Mutating a nanobody against a recombinase family protein

The target is a recombinase family protein from Erythrobacteraceae.

Target sequence: MTKAFEYVRCSSNSQSTAASIATQNDAIARAAASCGVHLQRVFADIGPTGSSQSELEHLVKAAESGGVSAIVVANKTRLSRSIAELRRLEERFSAAGIEIIDAEG

Starting nanobody, numbered sequentially along the chain: QVQLVESGGALVQPGGSLRLSCAASGFTADYYLMRWYRQAPGKEREWVAGMLSGSPRASYEDSVKGRFTISRDDARNTVYLQMNSLKPEDTAVYYCNVYNDEDYWGQGTQVTVSS

Predicted starting complex, target first:
């Protein structure tokens, strides 16, 4: 069975935080079901600005250690808003045999 | 200030059960990632279980899946780890971790599984 990590990112100090978490959780669950992947572990960057990346760094290291072949996100901008950084992440995951499943793409 | 206090660690025979508790105080965020880690003698700290507040899903390291259950009681602001079918290889100091922008760690509780 294909195994995946899920990644969530949002700010913690918004009236929309609950809705953002719920929307991301639902999108990830639907994409995982549609793609037939098992969600092994959640990594989440939640903070006042939504700008922390410490959990994303942990996710990358854990994924490169093996045991998963996919990362599921609500959309790729949750990984990075920088097009250059997102491309670098995509190349790094691809080199490790890890697919990014974008629930909205 | 945030404090996490673990309790419930004990010496138990193989096949036994324990419930670890992690009481949080001073923590005001409504949304956070909660996890359990463990560290056996001479080994690095390893992730054991986790769940994101607001999600119905919990996740587990493969070696504990089906035996351990993470849960929480929002009214008591407490996170639990129910450990069943304990094995000698589960012997470790267990740490509670809560993350929201910053990591908060407890001081750990010792679990020893030995006949």
């Amino acid at each position: 069975m294909t195994k995946a990590f899920e990644y969530v990112r949002c700010s913690s100090n918004s009236q929309s935080t609950a809705a953002s978490i719920a929307t991301q959780n639902d999108a990830i669950a639907r994409a995982a079901a549609s793609c037939g992947v098992h969600l092994q572990r959640v990594f989440a960057d939640i903070g006042p600005t939504g700008s922390s990346q410490s959990e994303l760094e942990h996710l990358v290291k854990a994924a490169e250690s093996g045991g998963v072949s996919a990362i599921v996100v609500a959309n790729k901008t949750r990984l990075s808003r920088s097009i250059a950084e997102l491309r670098r992440l995509e190349e790094r995951f691809s080199a490790a045999g890890i697919e990014i499943i974008d629930a909205e793409g | 200030q945030v404090q996490l206090v673990e309790s419930g660690g004990a010496l138990v025979q193989p096949g036994g059960s324990l419930r670890l508790s992690c009481a949080a105080s001073g923590f005001t965020a409504d949304y956070y990632l909660m996890r359990w880690y463990r560290q056996a003698p001479g080994k690095e700290r390893e992730w054991v279980a986790g769940m994101l507040s607001g999600s119905p899903r919990a996740s587990y390291e493969d070696s504990v899946k089906g035996r351990f259950t993470i849960s929480r009681d929002d009214a008591r602001n407490t996170v639990y780890l129910q450990m069943n079918s304990l094995k000698p290889e589960d012997t470790a100091v267990y740490y509670c971790n809560v993350y929201n922008d910053e990591d908060y760690w407890g001081q750990g509780t010792q679990v020893t599984v030995s006949s």

All structures and binding effects here are predicted rather than measured, and may be mistaken.

1. Problem: The binder's Ser55, in CDR2, grazes target Asn25, while its Tyr99, in CDR3, hydrogen-bonds to target Asp45 and Ser52 and rests on Glu55. Is predicted binding better after Ser55→Arg and Tyr99→Asn, or not? Solution: Better, yes, and both are kept. Arg55 forms a salt bridge with target Glu6 and lies against Asn25 and Val42; Asn99 retains only the Glu55 contact. The new charge pair may help, but this mutant cannot separate the two mutations.

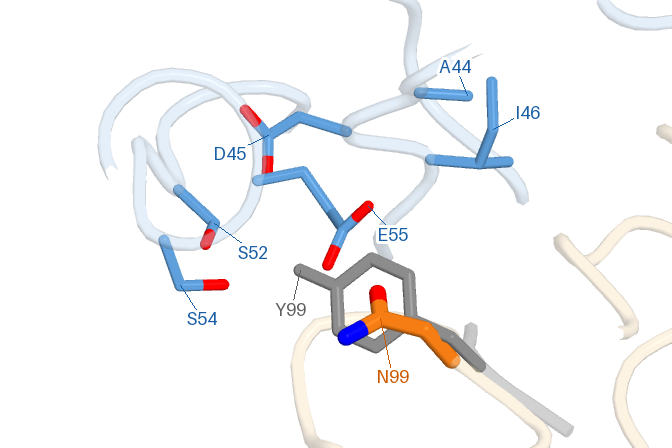
Tyr99→Asn near target Asp45, Ser52 and Glu55, with the old side chain gray, the new one orange and target residues blue. In every panel, a dashed line is a polar contact in that particular model; some don't hold up in repeat predictions, and the text doesn't count them.

2. Problem: The binder's Ser59, in CDR2, only brushes target Gln40, Arg41 and Val42. True or false: with Ser59→His, predicted binding falls below that of the best design so far. Solution: False; it improves, and His59 is carried forward. The histidine hydrogen-bonds to target Glu6 and the Leu39 backbone, and fits against Leu39 through Val42. Its polar ring probably fills space that serine cannot reach.

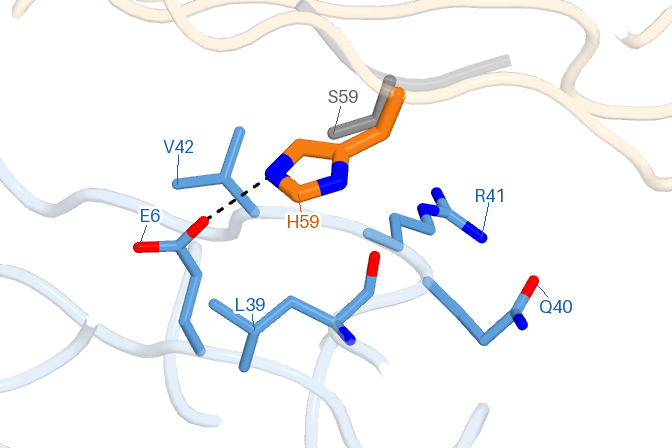
Ser59→His beside target Glu6 and Leu39 through Val42.

3. Problem: The binder's Asn99 rests on target Glu55. Is the Asn99→Tyr mutant predicted to be a weaker or stronger partner? Solution: Much weaker, it appears, so Asn99 stays. The restored tyrosine meets target Asp45 and Ile46, bonding to the latter's backbone, while binder Tyr31, Leu33 and Leu52 lose contacts. The large ring may unsettle its neighbors.

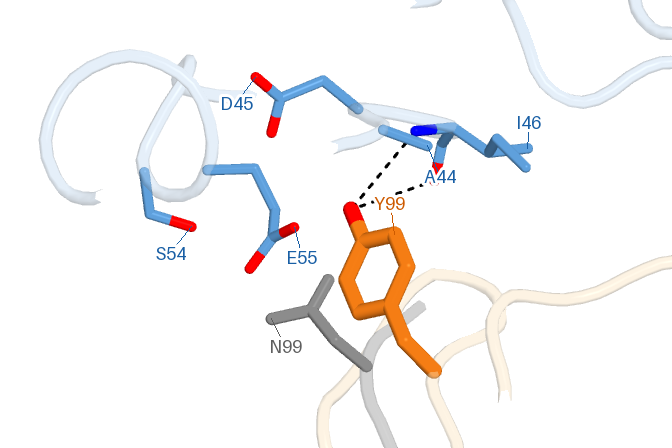
Asn99→Tyr near target Asp45, Ile46 and Glu55.

4. Problem: The binder's Tyr31, in CDR1, covers target helix residues Thr17, Ala18 and Ile21; its Asp103, in CDR3, sits near the similarly charged target Glu55. How do Tyr31→Thr and Asp103→Tyr change predicted affinity? Solution: They probably lower it greatly, and neither is kept. Thr31 makes no lasting contact, while Tyr103 hydrogen-bonds to target Glu55 and touches His58. Either mutation could be responsible.

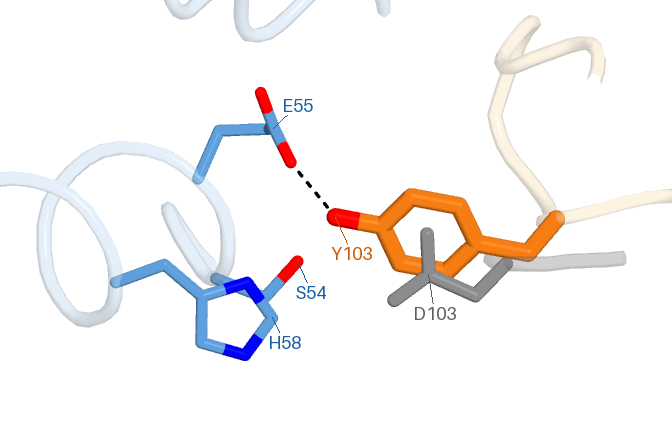
Asp103→Tyr near target Ser54, Glu55 and His58.

5. Problem: Binder Asp103 again starts beside the negative charge of target Glu55. Is predicted binding better after Asp103→Phe alone, or not? Solution: Not. It is far worse, and aspartate stays. Phe103 lies against target Glu55 and His58, but binder Leu33 and Leu52 lose contacts. Those losses may outweigh any relief from charge repulsion.

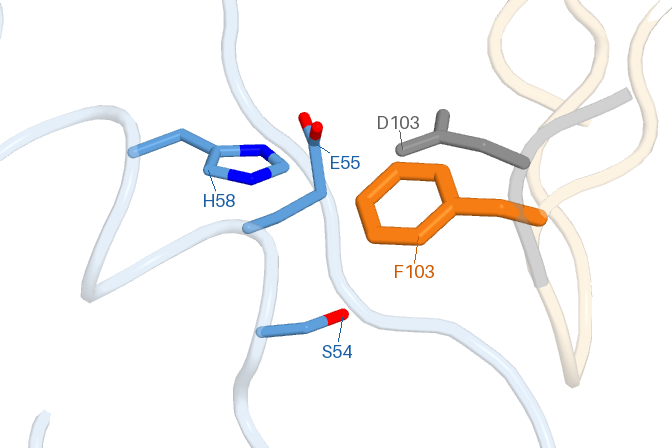
Asp103→Phe near target Ser54, Glu55 and His58.

6. Problem: Binder Tyr31 covers target Thr17, Ala18 and Ile21, and binder Arg55 pairs with target Glu6 and touches Asn25. True or false: with Tyr31→Ile and Arg55→Ser, the nanobody is no longer predicted to bind as well. Solution: False; it does about as well, though the pair is not adopted. Ile31 has no stable partner, and Ser55 only skims target Asn25. Compensation is plausible: binder Tyr32 takes over target Thr17 and Ile21, and binder Arg57 still pairs with target Glu6.

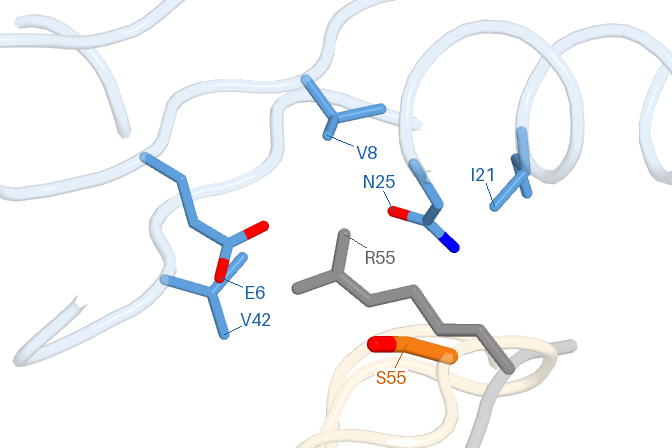
Arg55→Ser near target Glu6 and Asn25.

7. Problem: In CDR2, binder Leu52 nestles against target Val8, Ala44 and Ile46, while binder His59 bonds to target Glu6 and Leu39. Do Leu52→Tyr and His59→Trp make a weaker or stronger predicted partner? Solution: Far weaker, it appears, and both are dropped. No reliable bound arrangement emerges, so crowding by the larger rings is only a guess.

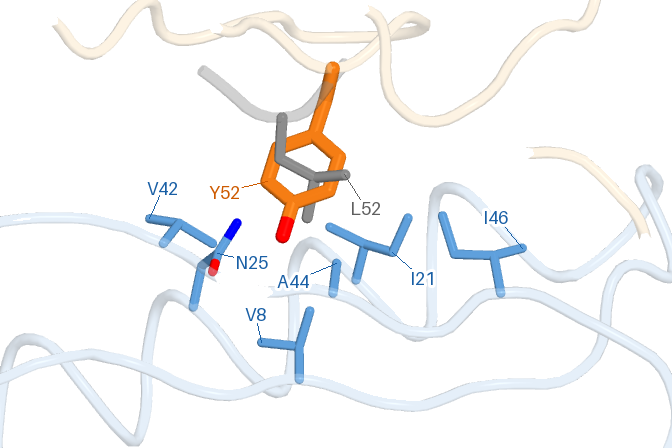
Leu52→Tyr near target Val8, Ala44 and Ile46.

8. Problem: Binder Leu52 and His59 start with those same contacts. How do Leu52→Ile and His59→Ser change predicted affinity? Solution: They probably lower it sharply, so neither stays. Ile52 meets target Ile21 and Val42 instead, and Ser59 loses histidine's hydrogen bonds. Undoing the earlier gain at position 59 likely contributes; isoleucine's share is unknown.

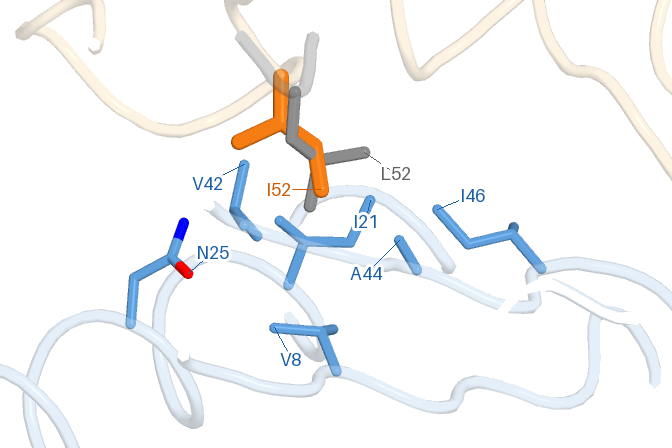
Leu52→Ile among target Val8, Ile21, Val42 and Ala44.

9. Problem: Binder Asp103 lies near target Glu55, acid beside acid. Is predicted binding better after Asp103→Arg, or not? Solution: Not. It is much worse, and the mutation is discarded. Arg103 finds no steady partner, the binder shifts, and its Tyr31 leaves the target helix. Opposite charges do not guarantee a salt bridge, and aspartate may instead help to shape CDR3.

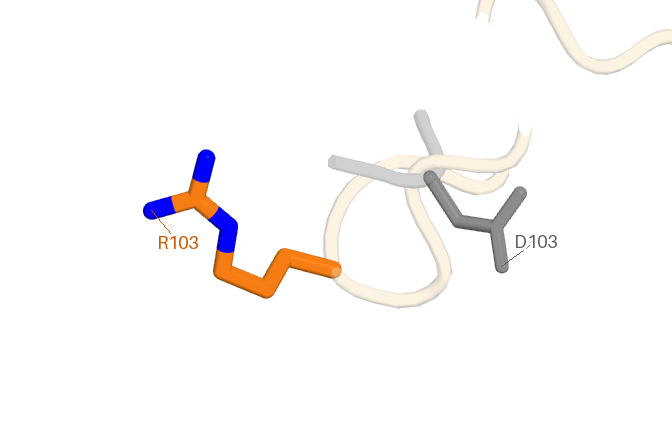
Asp103→Arg with the old binder laid onto the new pose and no target residue near enough to draw.

10. Problem: Binder Leu52 occupies the hydrophobic patch of target Val8, Ala44 and Ile46. True or false: with Leu52→Tyr alone, predicted binding falls below that of the best design so far. Solution: True, by a wide margin, so leucine stays. The binder cannot be placed with confidence, even with His59 intact. Tyrosine may be too bulky or polar for this patch.

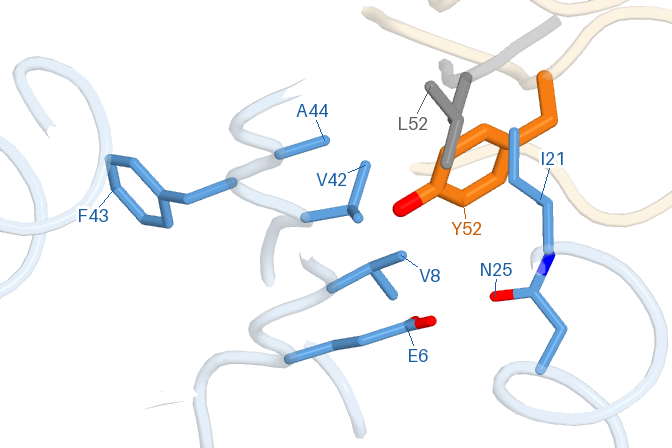
Leu52→Tyr near target Val8, Val42 and Ala44.

11. Problem: The binder's Leu33, in CDR1, leans on target Glu55. Is the Leu33→Phe mutant predicted to be a weaker or stronger partner? Solution: Weaker, it appears, and it is set aside. Phe33 adds contacts with target Val42, Phe43 and Ala44, but binder Tyr32 replaces Tyr31 at the target helix. Fitting the ring may cost more than its contacts repay.

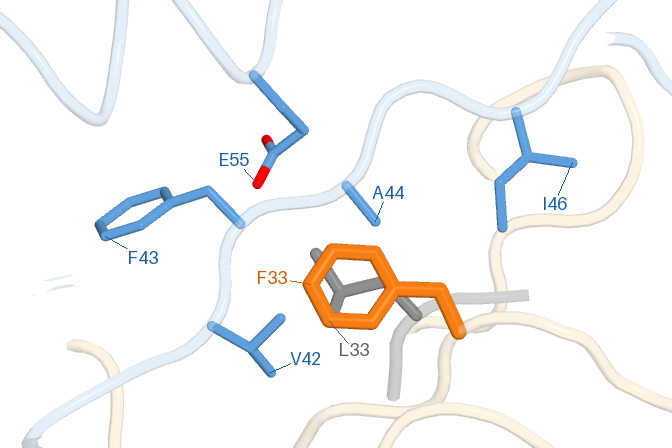
Leu33→Phe beside target Val42, Phe43, Ala44 and Glu55.

12. Problem: The binder's Arg35, in CDR1, forms a salt bridge with target Glu55 but lies near the positive target Arg41. How does Arg35→Phe change predicted affinity? Solution: It probably lowers it steeply, so arginine stays. The modelled complex is too uncertain to interpret, although phenylalanine's inability to form a salt bridge is a likely cause.

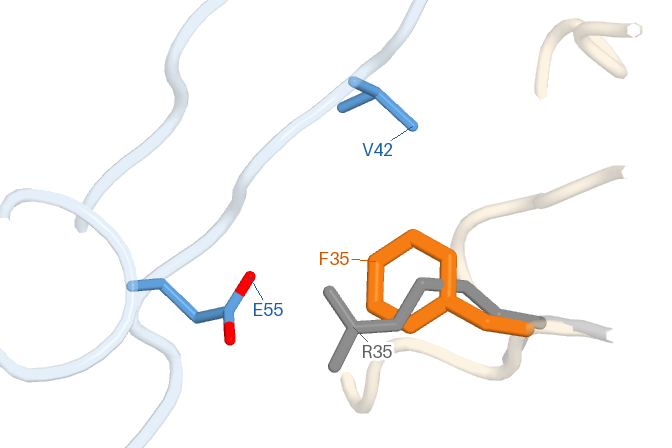
Arg35→Phe laid onto the earlier design's pose, near target Val42 and Glu55.

13. Problem: Binder Arg35 again starts paired with target Glu55 and close to Arg41. Is predicted binding better after Arg35→Tyr, or not? Solution: Not. It is far worse, and arginine remains. Tyr35 hydrogen-bonds to target Arg41, Glu55 and the Val42 backbone. Together, the two mutants at this position suggest that neutral contacts cannot replace the charge pair.

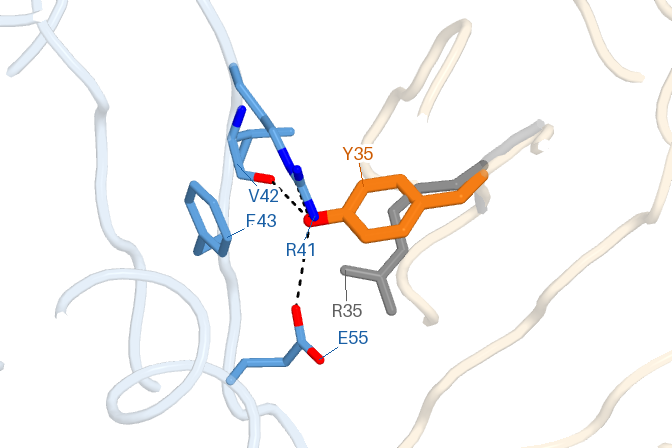
Arg35→Tyr beside target Arg41, Val42 and Glu55.

14. Problem: The binder's Asp101, in CDR3, shares a backbone hydrogen bond with target Ile46 and touches Gly47 and Pro48. True or false: with Asp101→Ala, the nanobody is no longer predicted to bind as well. Solution: False; it does about as well, and the best design so far stands. Ala101 gives up target Gly47 and Pro48 but keeps the backbone bond, suggesting that the side chain matters little.

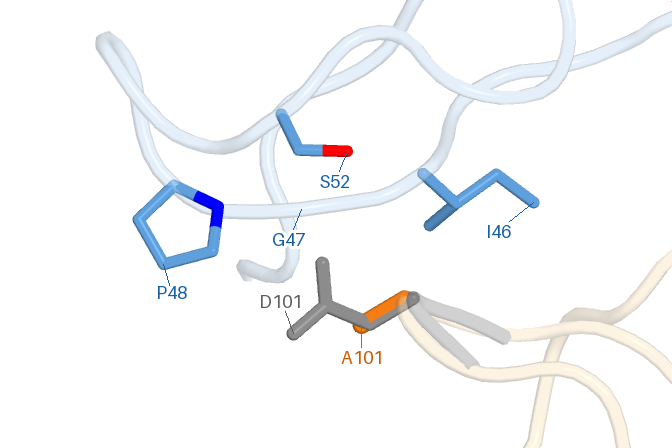
Asp101→Ala beside target Ile46, Gly47 and Pro48.

15. Problem: Binder Leu33 touches target Glu55, and binder His59 hydrogen-bonds to target Glu6 and Leu39. Do Leu33→Ile and His59→Phe make a weaker or stronger predicted partner? Solution: Much weaker, it appears, and neither is kept. Ile33 moves to target Val42 and Phe43, while Phe59 preserves histidine's packing without its hydrogen bonds. Binder Leu52 also leaves its patch. Any of these changes could contribute.

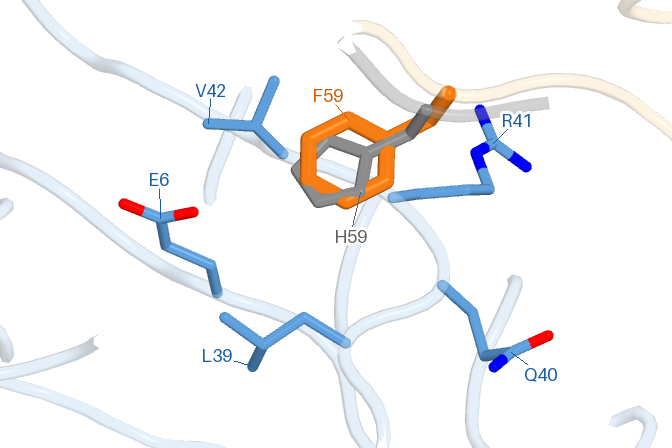
His59→Phe beside target Glu6 and Leu39 through Val42.

16. Problem: The binder's Met51, in CDR2, hardly reaches target Val42, and its Asp103 neighbors target Glu55. How do Met51→Tyr and Asp103→Met change predicted affinity? Solution: They probably lower it greatly, and both are dropped. The new side chains only graze those same residues, while binder Lys65 and Asn100 lose hydrogen bonds to target His38 and Ile46, respectively. The effect may be indirect and cannot be assigned to either mutation.

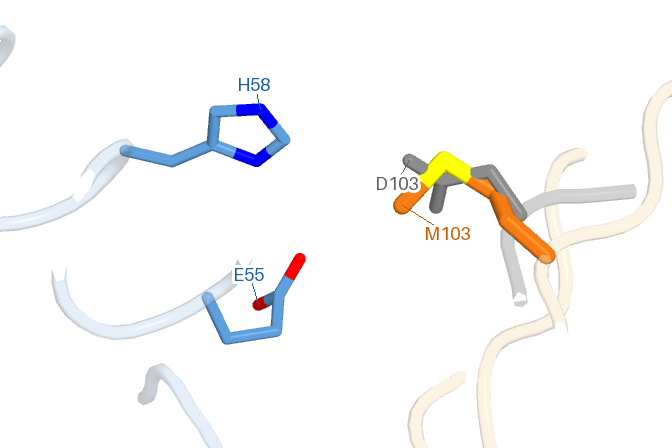
Asp103→Met near target Glu55 and His58.

The best design overall carries Ser55→Arg, Ser59→His and Tyr99→Asn. Its interface is confidently modelled, and it is predicted to bind far better than the start.

Final sequence: QVQLVESGGALVQPGGSLRLSCAASGFTADYYLMRWYRQAPGKEREWVAGMLSGRPRAHYEDSVKGRFTISRDDARNTVYLQMNSLKPEDTAVYYCNVNNDEDYWGQGTQVTVSS

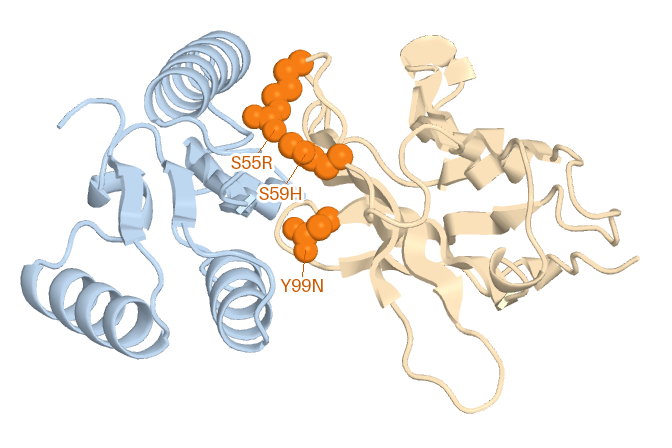
The final complex, with the target pale blue, the binder pale orange and side chains that differ from the start as orange spheres.

What does this target want from a binder? The predictions favor a polar ring, His59, along the target's Leu39 to Val42 stretch and within reach of its Glu6. They favor a medium aliphatic side chain, binder Leu52, on target Val8, Ala44 and Ile46. Around target Glu55, they favor the binder's positive Arg35, compact Asn99 and aliphatic Leu33, along with Asp103, whose value the contacts do not explain.

There appears to be more freedom at binder position 101, which holds target Ile46 through its backbone, and at positions 31 and 55, which tolerate one joint replacement. The predictions argue against replacing binder Asp103 and against the aromatic side chains tried at positions 33, 35, 52 and 99, even where they bring new contacts.